A glutamate flanked by leucines stood out in the site that this antibody Fv was modelled against, an acid in an otherwise largely hydrophobic patch. The target was the FAD assembly factor SdhE from Aliivibrio fischeri. All structures and outcomes here were predictions, and no experiment backed them.

Target sequence: MYSAEEKARVKWACRRGMLELDVVIMPFFDECFEELTEAEQQAFVSLLECDDPDLFTWVMGHGRSDNLAHASMVDKIVEHNLSKLR

Starting design: VH: QVQLQQSGPRLVRPSQTLSLTCAISGDSVSKTGAYWSWIRQSPSRGLEWLGRTVYLTRWLDDYAVSVKSRITVNPDTSRNQFTLQLNSVTPEDTALYYCARSPFTTSQSYDEFDYWGQGTLVTVSS VL: QSALTQPASVSGSPGQSITISCTGTSSDVGGLDYVSWYQQHPDKAPKVLLYEVSKRPSGVSSRFSGSKSGNTASLTISGLQAEDQADYHCSSFIFGLGTVFGGGTKLTVL

Residues were numbered sequentially along each chain, not by an antibody scheme. At the start, that glutamate, target Glu20, accepted a hydrogen bond from heavy-chain Tyr35. Light-chain Phe93 covered target Leu19, Glu20 and Val23, while light-chain Phe95 lay among hydrophobic target residues including Val24, Val59, Val78 and Leu82. CDR-H2 faced the target helix bearing Pro53 and Phe56, and CDR-H3 met the target loop at Gly17 and Met18. Each mutant was built on the running best and compared with it.

## Mutant 1: heavy-chain 57

Swapping heavy-chain Thr57 to Ser was predicted to be harmless but no improvement, so the start remained the running best. Both residues only grazed target Pro53, which suggested that the threonine's methyl group contributed little in CDR-H2.

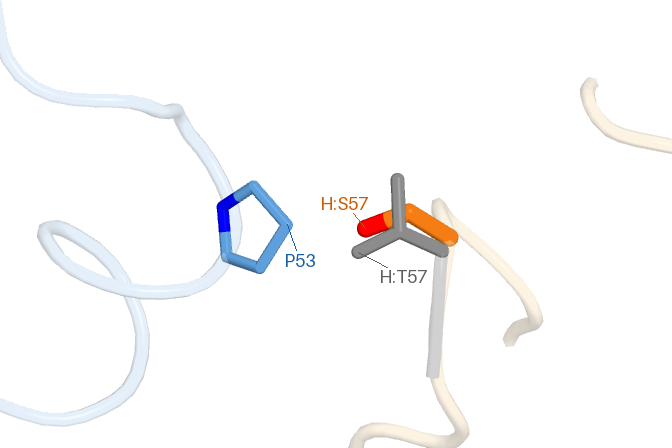
Heavy-chain Thr57 to Ser beside target Pro53, with the old side chain gray, the new one orange and the target blue. The close-ups each come from a single predicted structure, whose polar contacts are dashed; a bond that most other predictions lack is treated as absent in the text.

## Mutant 2: heavy-chain 35 and 109

Heavy-chain Tyr35 to Phe with Ser109 to Phe was computed to be highly unfavorable and was dropped. Tyr35 had hydrogen-bonded to target Glu20 and the Leu19 backbone, and Ser109 to target Asp22. Phenylalanine could make none of these bonds, but the mutant had no reliable pose, and this pairing could not separate the swaps.

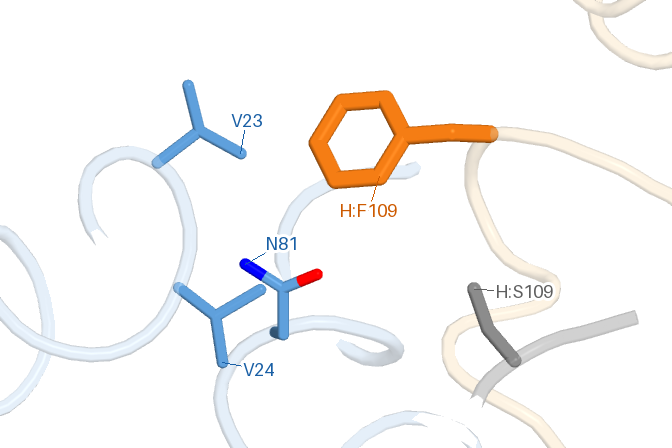
Heavy-chain Ser109 to Phe with target Val23, Val24 and Asn81, the old binder laid onto the new pose.

## Mutant 3: heavy-chain 58, 105 and 106

Together, heavy-chain Arg58 to Lys, Thr105 to Asp and Thr106 to Pro were predicted to be harmful and were not kept. In CDR-H2, lysine retained arginine's hydrogen bond to target Thr57 but lost the salt bridge to Asp54 and the bond to the Pro53 backbone. In CDR-H3, Asp105 only brushed target Gly17, while Pro106 gained a backbone hydrogen bond to it. No single swap could be blamed.

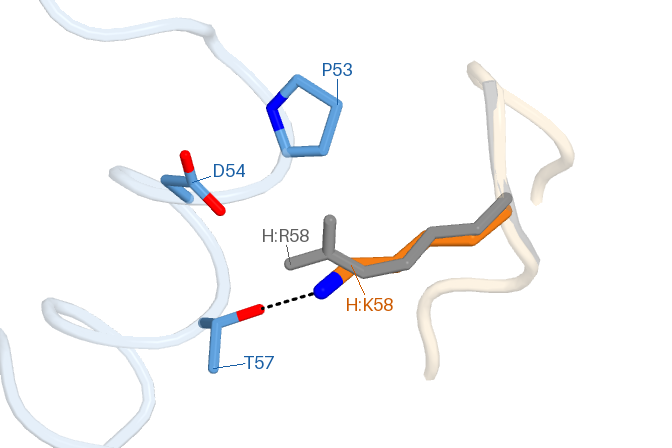
Heavy-chain Arg58 to Lys with target Pro53, Asp54 and Thr57.

## Mutant 4: heavy-chain 104

Heavy-chain Phe104 to Ile was predicted to be tolerated, leaving the running best unchanged. The CDR-H3 ring had rested on target Gry17's position in the loop and on Met18, whereas isoleucine made no lasting contact. That packing was apparently dispensable.

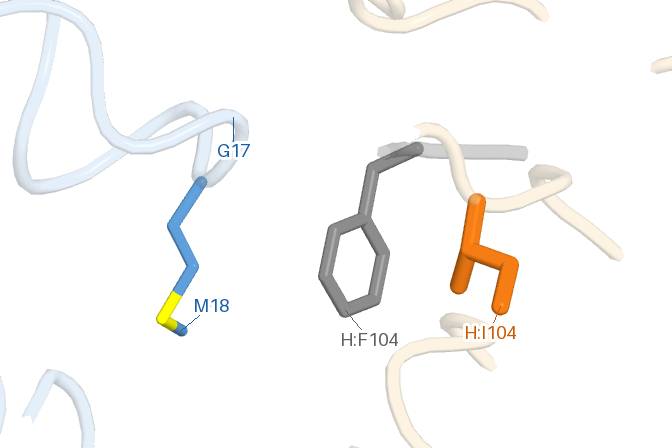
Heavy-chain Phe104 to Ile with target Gly17 and Met18.

## Mutant 5: heavy-chain 105

The swap of heavy-chain Thr105 to Trp was predicted to be severely damaging and was discarded. Threonine had only skimmed target Gly17, so there was little contact to lose. The large indole may not have fitted against the target loop, although the pose was too uncertain to show this.

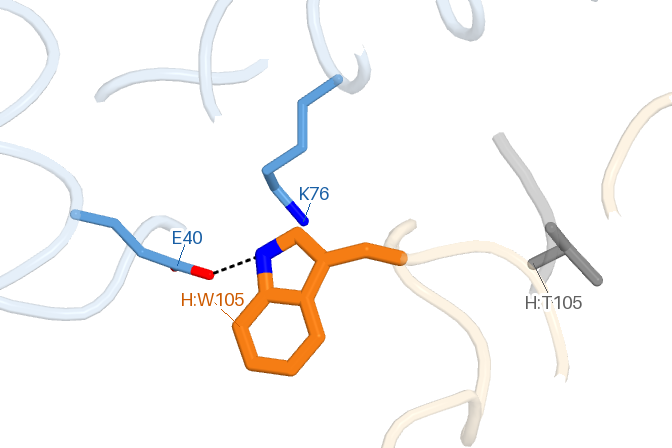
Heavy-chain Thr105 to Trp with target Glu40 and Lys76, the old binder laid onto the new pose.

## Mutant 6: heavy-chain 35 and 58

Pairing heavy-chain Tyr35 to Phe with Arg58 to Gln was computed to be slightly favorable, and this mutant became the running best. In CDR-H1, Phe35 gave up the hydroxyl's hydrogen bonds and lay against target Glu20 and Phe56. Gln58 lost arginine's bonds and just reached target Thr57.

Heavy-chain Arg52 now packed against target Glu20, and heavy-chain Asp62 no longer sat close to that like charge. Better surroundings for the glutamate may have outweighed the lost bonds, though neither swap was isolated. The result also pointed to heavy-chain Phe109 as the likelier problem in mutant 2.

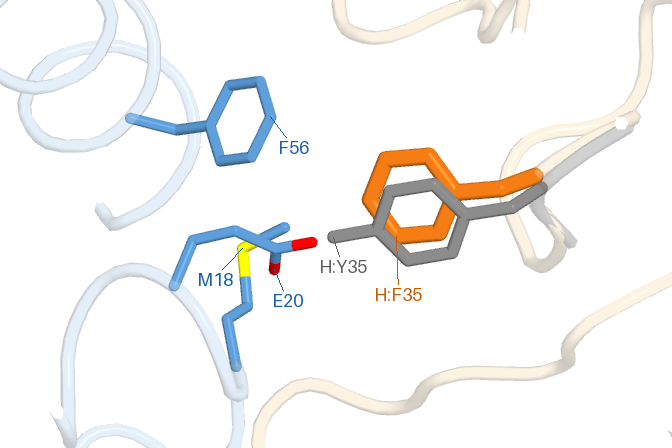
Heavy-chain Tyr35 to Phe with target Met18, Glu20 and Phe56, the old binder laid onto the new pose.

## Mutant 7: heavy-chain 60, 105 and 108

Heavy-chain Leu60 to Tyr, Thr105 to Gly and Gln108 to Pro were jointly computed to be neutral and were not carried forward. Tyr60 stayed on target His62 but exchanged contact with Phe56 for packing and a hydrogen bond at target Thr57. Gly105 bonded backbone to backbone with target Gly17, and Pro108 grazed target Arg15. Losses elsewhere, including the packing of heavy-chain Arg52 on target Glu20, may have offset the new bonds.

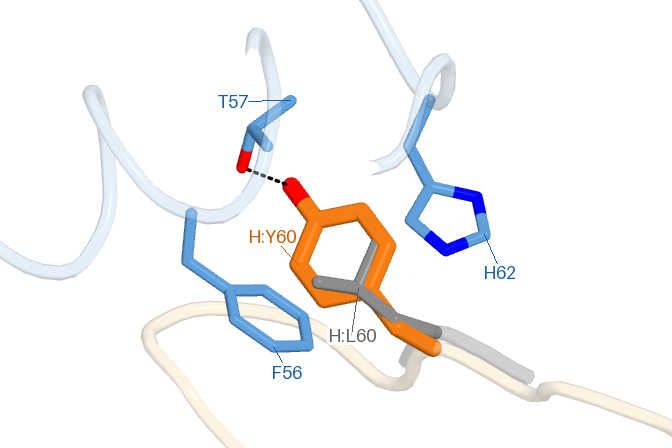
Heavy-chain Leu60 to Tyr with target Phe56, Thr57 and His62.

## Mutant 8: light-chain 93

Changing light-chain Phe93 to Ser was predicted to be very harmful, and the running best stood. This CDR-L3 ring had spanned target Leu19, Glu20 and Val23, and without it the binder could not be placed with confidence. A small polar serine probably could not cover that mostly nonpolar surface.

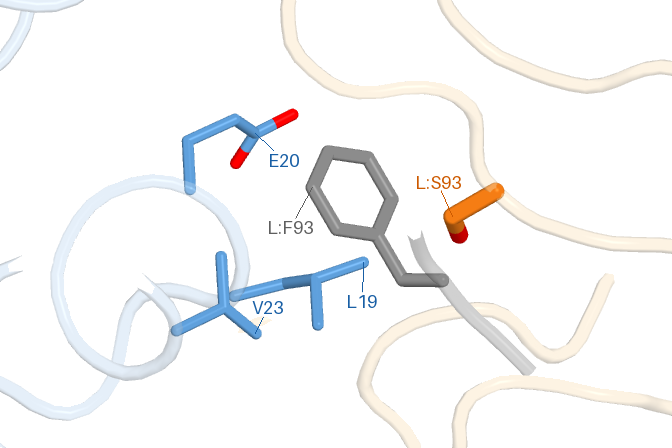
Light-chain Phe93 to Ser with target Leu19, Glu20 and Val23.

## Mutant 9: heavy-chain 52

Heavy-chain Arg52 to Tyr was computed to be unfavorable, so arginine stayed. From CDR-H2 it had packed on target Glu20 and formed a salt bridge with it, while tyrosine made only glancing contact with target Glu20, Phe56 and Met60. Removing the glutamate's positive partner was the likely cost.

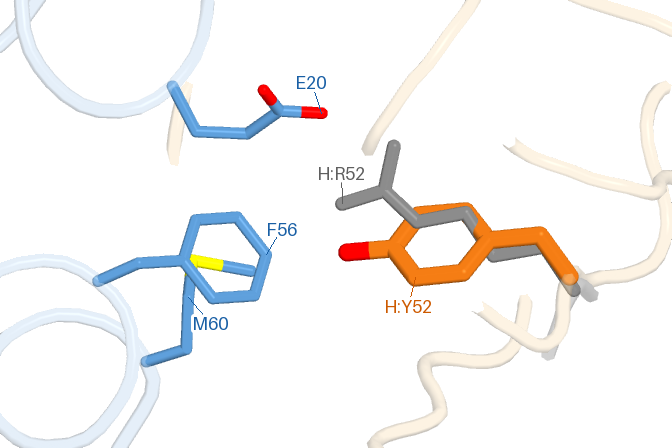
Heavy-chain Arg52 to Tyr with target Glu20, Phe56 and Met60.

## Mutant 10: heavy-chain 61, light-chain 93 and 95

Combining heavy-chain Asp61 to Thr with light-chain Phe93 to Ser and Phe95 to Trp was predicted to be severely damaging, and none was kept. The Asp61 backbone had bonded to target His62, and Phe95 had nestled among target Val24, Val59, Val78, Asn81 and Leu82. No dependable pose emerged. Because Ser93 alone had already caused a large loss, little could be inferred about the other swaps.

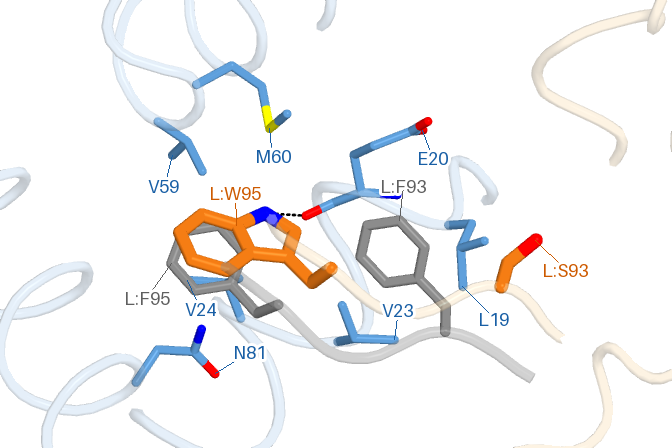
Light-chain Phe95 to Trp and Phe93 to Ser with target Leu19, Glu20, Val23, Val24, Val59, Met60 and Asn81.

## Mutant 11: light-chain 30

Light-chain Gly30 to Arg was predicted to be advantageous and gave a new running best. Glycine had made no stable target contact from CDR-L1. Arginine lay against target Pro27 and formed a salt bridge with target Asp30. Its long aliphatic stem and charged tip seemed to suit a nonpolar surface with an acid just beyond.

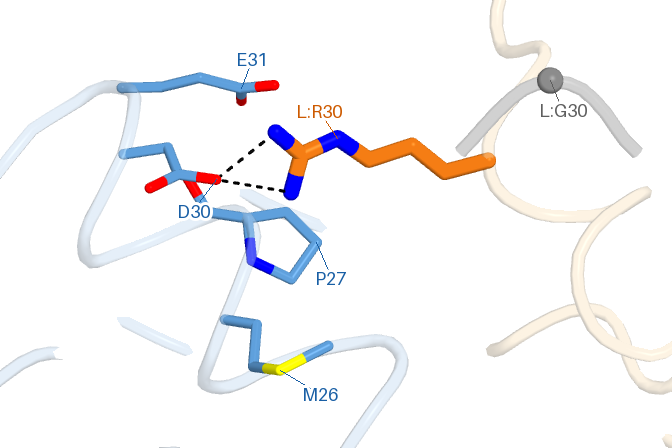
Light-chain Gly30 to Arg with target Met26, Pro27, Asp30 and Glu31.

## Mutant 12: heavy-chain 60, 104 and 111

The set of heavy-chain Leu60 to Tyr, Phe104 to Tyr and Asp111 to Gly was computed to be unfavorable and was dropped. Tyr60 again traded target Phe56 for target Thr57, Tyr104 stayed on target Met18, and Gly111 lost most of the contact with target Leu19. Elsewhere, heavy-chain Phe35 came off target Glu20 and heavy-chain Leu56 off target Met18. Looser central packing may have been responsible, but it could not be traced to one swap.

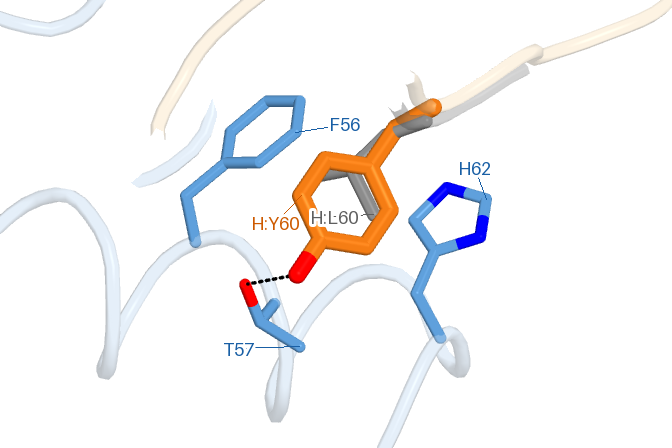
Heavy-chain Leu60 to Tyr beside target Phe56, Thr57 and His62.

## Mutant 13: heavy-chain 111

On its own, heavy-chain Asp111 to Gly was predicted to be tolerated, with no gain, and was not adopted. Packing on target Leu19 faded, but heavy-chain Thr105 settled onto target Gly17 and Met18, and heavy-chain Tyr110 bonded to the Gly17 backbone. The rest of CDR-H3 appeared to compensate.

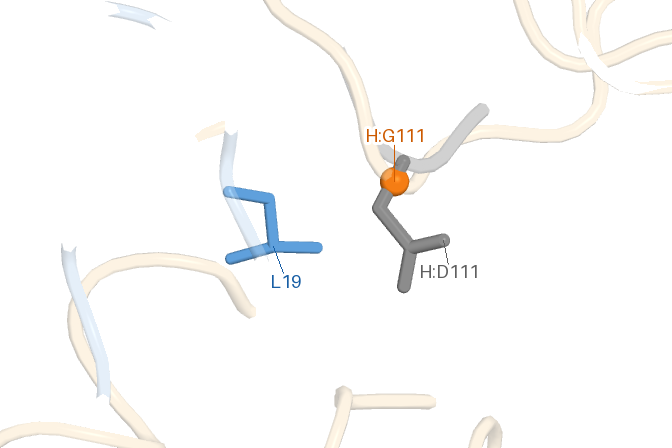
Heavy-chain Asp111 to Gly with target Leu19.

## Mutant 14: heavy-chain 105 and 108, light-chain 93

Heavy-chain Thr105 to Gly and Gln108 to Arg, with light-chain Phe93 to Tyr, were predicted to be slightly helpful, and all entered the running best. Gly105 again made a backbone hydrogen bond with target Gly17, perhaps because having no side chain let it approach. Arg108 held no consistent contact, and Tyr93 preserved the aromatic cover over target Leu19, Glu20 and Val23. The small gain belonged to the combination.

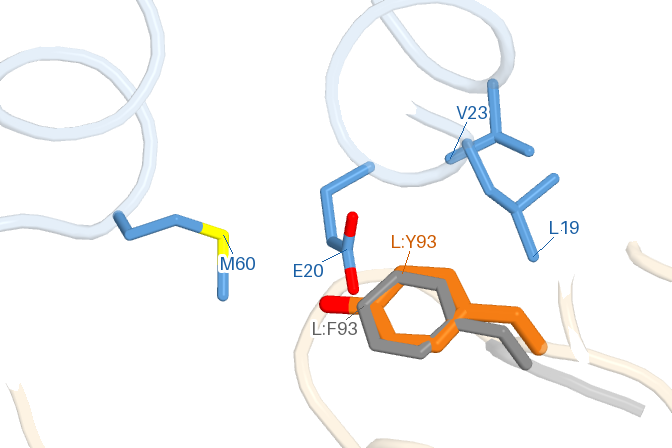
Light-chain Phe93 to Tyr with target Leu19, Glu20, Val23 and Met60.

## Mutant 15: heavy-chain 57, light-chain 93

Heavy-chain Thr57 to Leu plus light-chain Tyr93 to Arg was computed to be highly unfavorable and was rejected. Leu57 rested on target Pro53 as threonine had. Arg93 gained a salt bridge to target Glu20 but left Val23, and heavy-chain Phe35 and Leu56 both lost their packing on target Met18. Although two swaps were involved, this agreed with mutant 8 in suggesting that position 93 needed a ring.

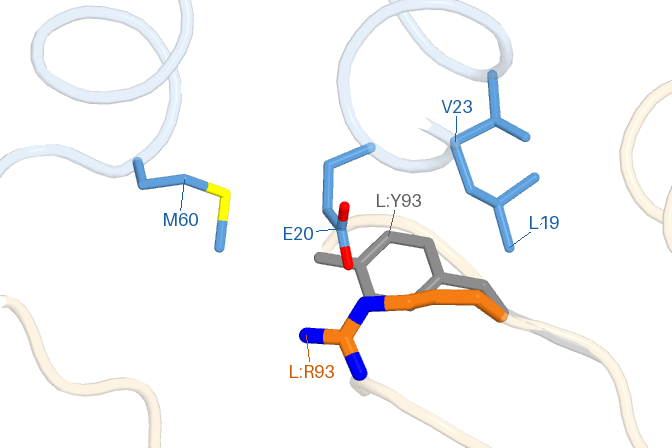
Light-chain Tyr93 to Arg with target Leu19, Glu20, Val23 and Met60.

## Mutant 16: heavy-chain 110

Swapping heavy-chain Tyr110 to Lys was predicted to be slightly advantageous, and the running best took it up. Tyrosine had lain on target Leu19. Lysine formed a salt bridge with target Asp22 and a hydrogen bond to the Arg16 backbone, though it approached the like charge of target Arg15. Either these bonds or the removal of a bulky ring from CDR-H3 could have helped.

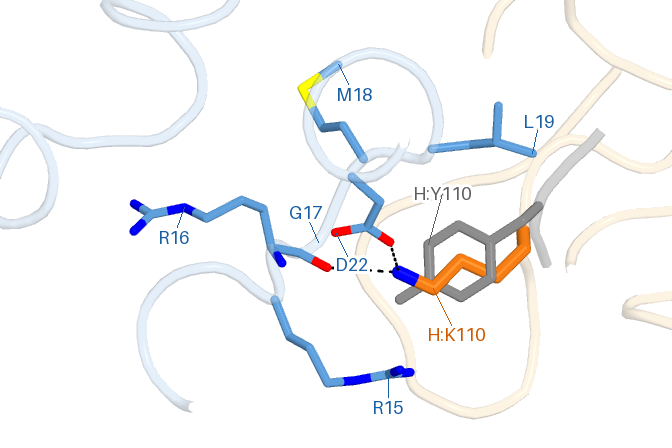
Heavy-chain Tyr110 to Lys with target Arg15 through Leu19 and Asp22.

## Mutant 17: light-chain 94

Light-chain Ile94 to Leu was predicted to be harmless and did not displace the running best. Isoleucine had only brushed target Leu85, and leucine made no persistent contact. Despite lying between two aromatic contacts in CDR-L3, this side chain seemed peripheral.

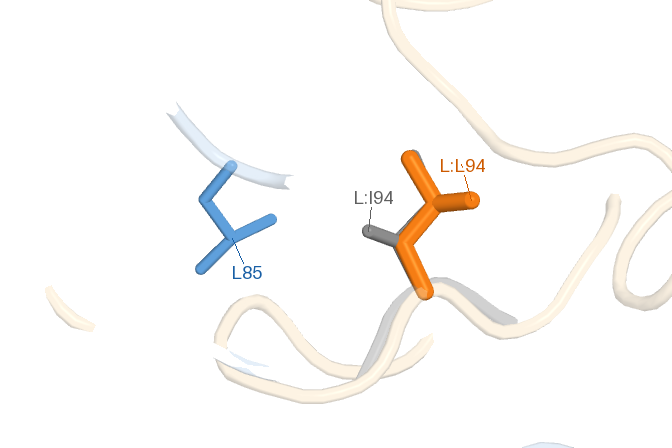
Light-chain Ile94 to Leu with target Leu85.

## Mutant 18: heavy-chain 111

Heavy-chain Asp111 to Gly was computed to be slightly favorable this time and joined the running best. Here the aspartate had packed on target Leu19 but also sat near the negative charge of target Glu20. Glycine removed that repulsion, and heavy-chain Lys110 took over the packing on Leu19. These differences in context may explain why the same swap had been neutral in mutant 13.

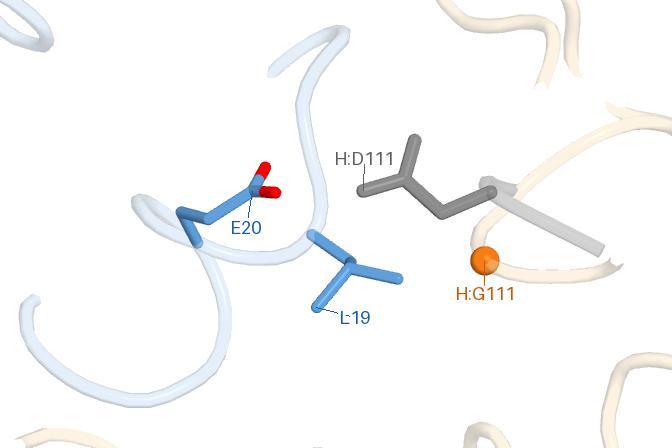
Heavy-chain Asp111 to Gly with target Leu19 and Glu20.

## Mutant 19: heavy-chain 110

The swap of heavy-chain Lys110 to Ser was predicted to be tolerated but no better, so lysine remained. Serine lost the bonds to target Asp22 and Arg16 and scarcely reached Leu19. Lysine's contacts were therefore apparently not essential, although a new salt bridge between light-chain Asp28 and target Lys84 may have compensated.

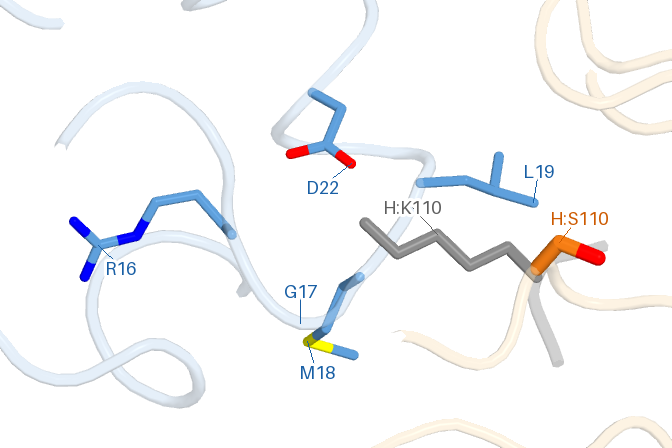
Heavy-chain Lys110 to Ser with target Arg16 through Leu19 and Asp22.

## The overall best

Mutant 18 ranked highest, with a confidently modelled interface computed to be far more favorable than the start. It carried heavy-chain Tyr35 to Phe, Arg58 to Gln, Thr105 to Gly, Gln108 to Arg, Tyr110 to Lys and Asp111 to Gly, along with light-chain Gly30 to Arg and Phe93 to Tyr.

Final design: VH: QVQLQQSGPRLVRPSQTLSLTCAISGDSVSKTGAFWSWIRQSPSRGLEWLGRTVYLTQWLDDYAVSVKSRITVNPDTSRNQFTLQLNSVTPEDTALYYCARSPFGTSRSKGEFDYWGQGTLVTVSS VL: QSALTQPASVSGSPGQSITISCTGTSSDVRGLDYVSWYQQHPDKAPKVLLYEVSKRPSGVSSRFSGSKSGNTASLTISGLQAEDQADYHCSSYIFGLGTVFGGGTKLTVL

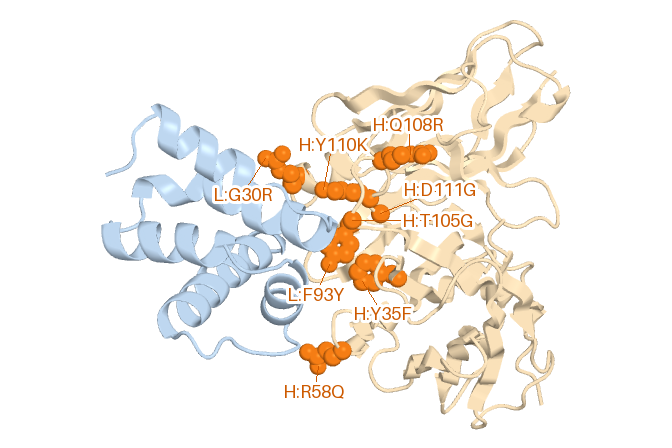
The whole final complex, with the target pale blue, the binder pale orange and side chains that differ from the start as orange spheres.

## What SdhE wanted from a binder

The predictions favored an aromatic ring, Phe or Tyr, at light-chain 93 over target Leu19, Glu20 and Val23. They also favored arginines facing two target acids: heavy-chain Arg52 at Glu20, and light-chain Arg30 at Asp30. Single swaps supported all three positions.

Around these, the best model placed heavy-chain Phe35 and Leu56 on target Met18 and Phe56, heavy-chain Leu60 on target Phe56 and His62, and light-chain Phe95 among the target's valines, though none was tested alone. In heavy-chain CDR-H3, the predictions leaned toward glycine at 105, close to the target backbone, and at 111, while 110 accepted Lys or Ser. Conservative swaps at heavy-chain 57 and 104 and light-chain 94 mattered little.

The predictions argued against a small or charged residue at light-chain 93, loss of the positive charge at heavy-chain 52 and, more weakly, acids close to target Glu20. They also disfavored a bulky ring at heavy-chain 105, and probably at heavy-chain 109.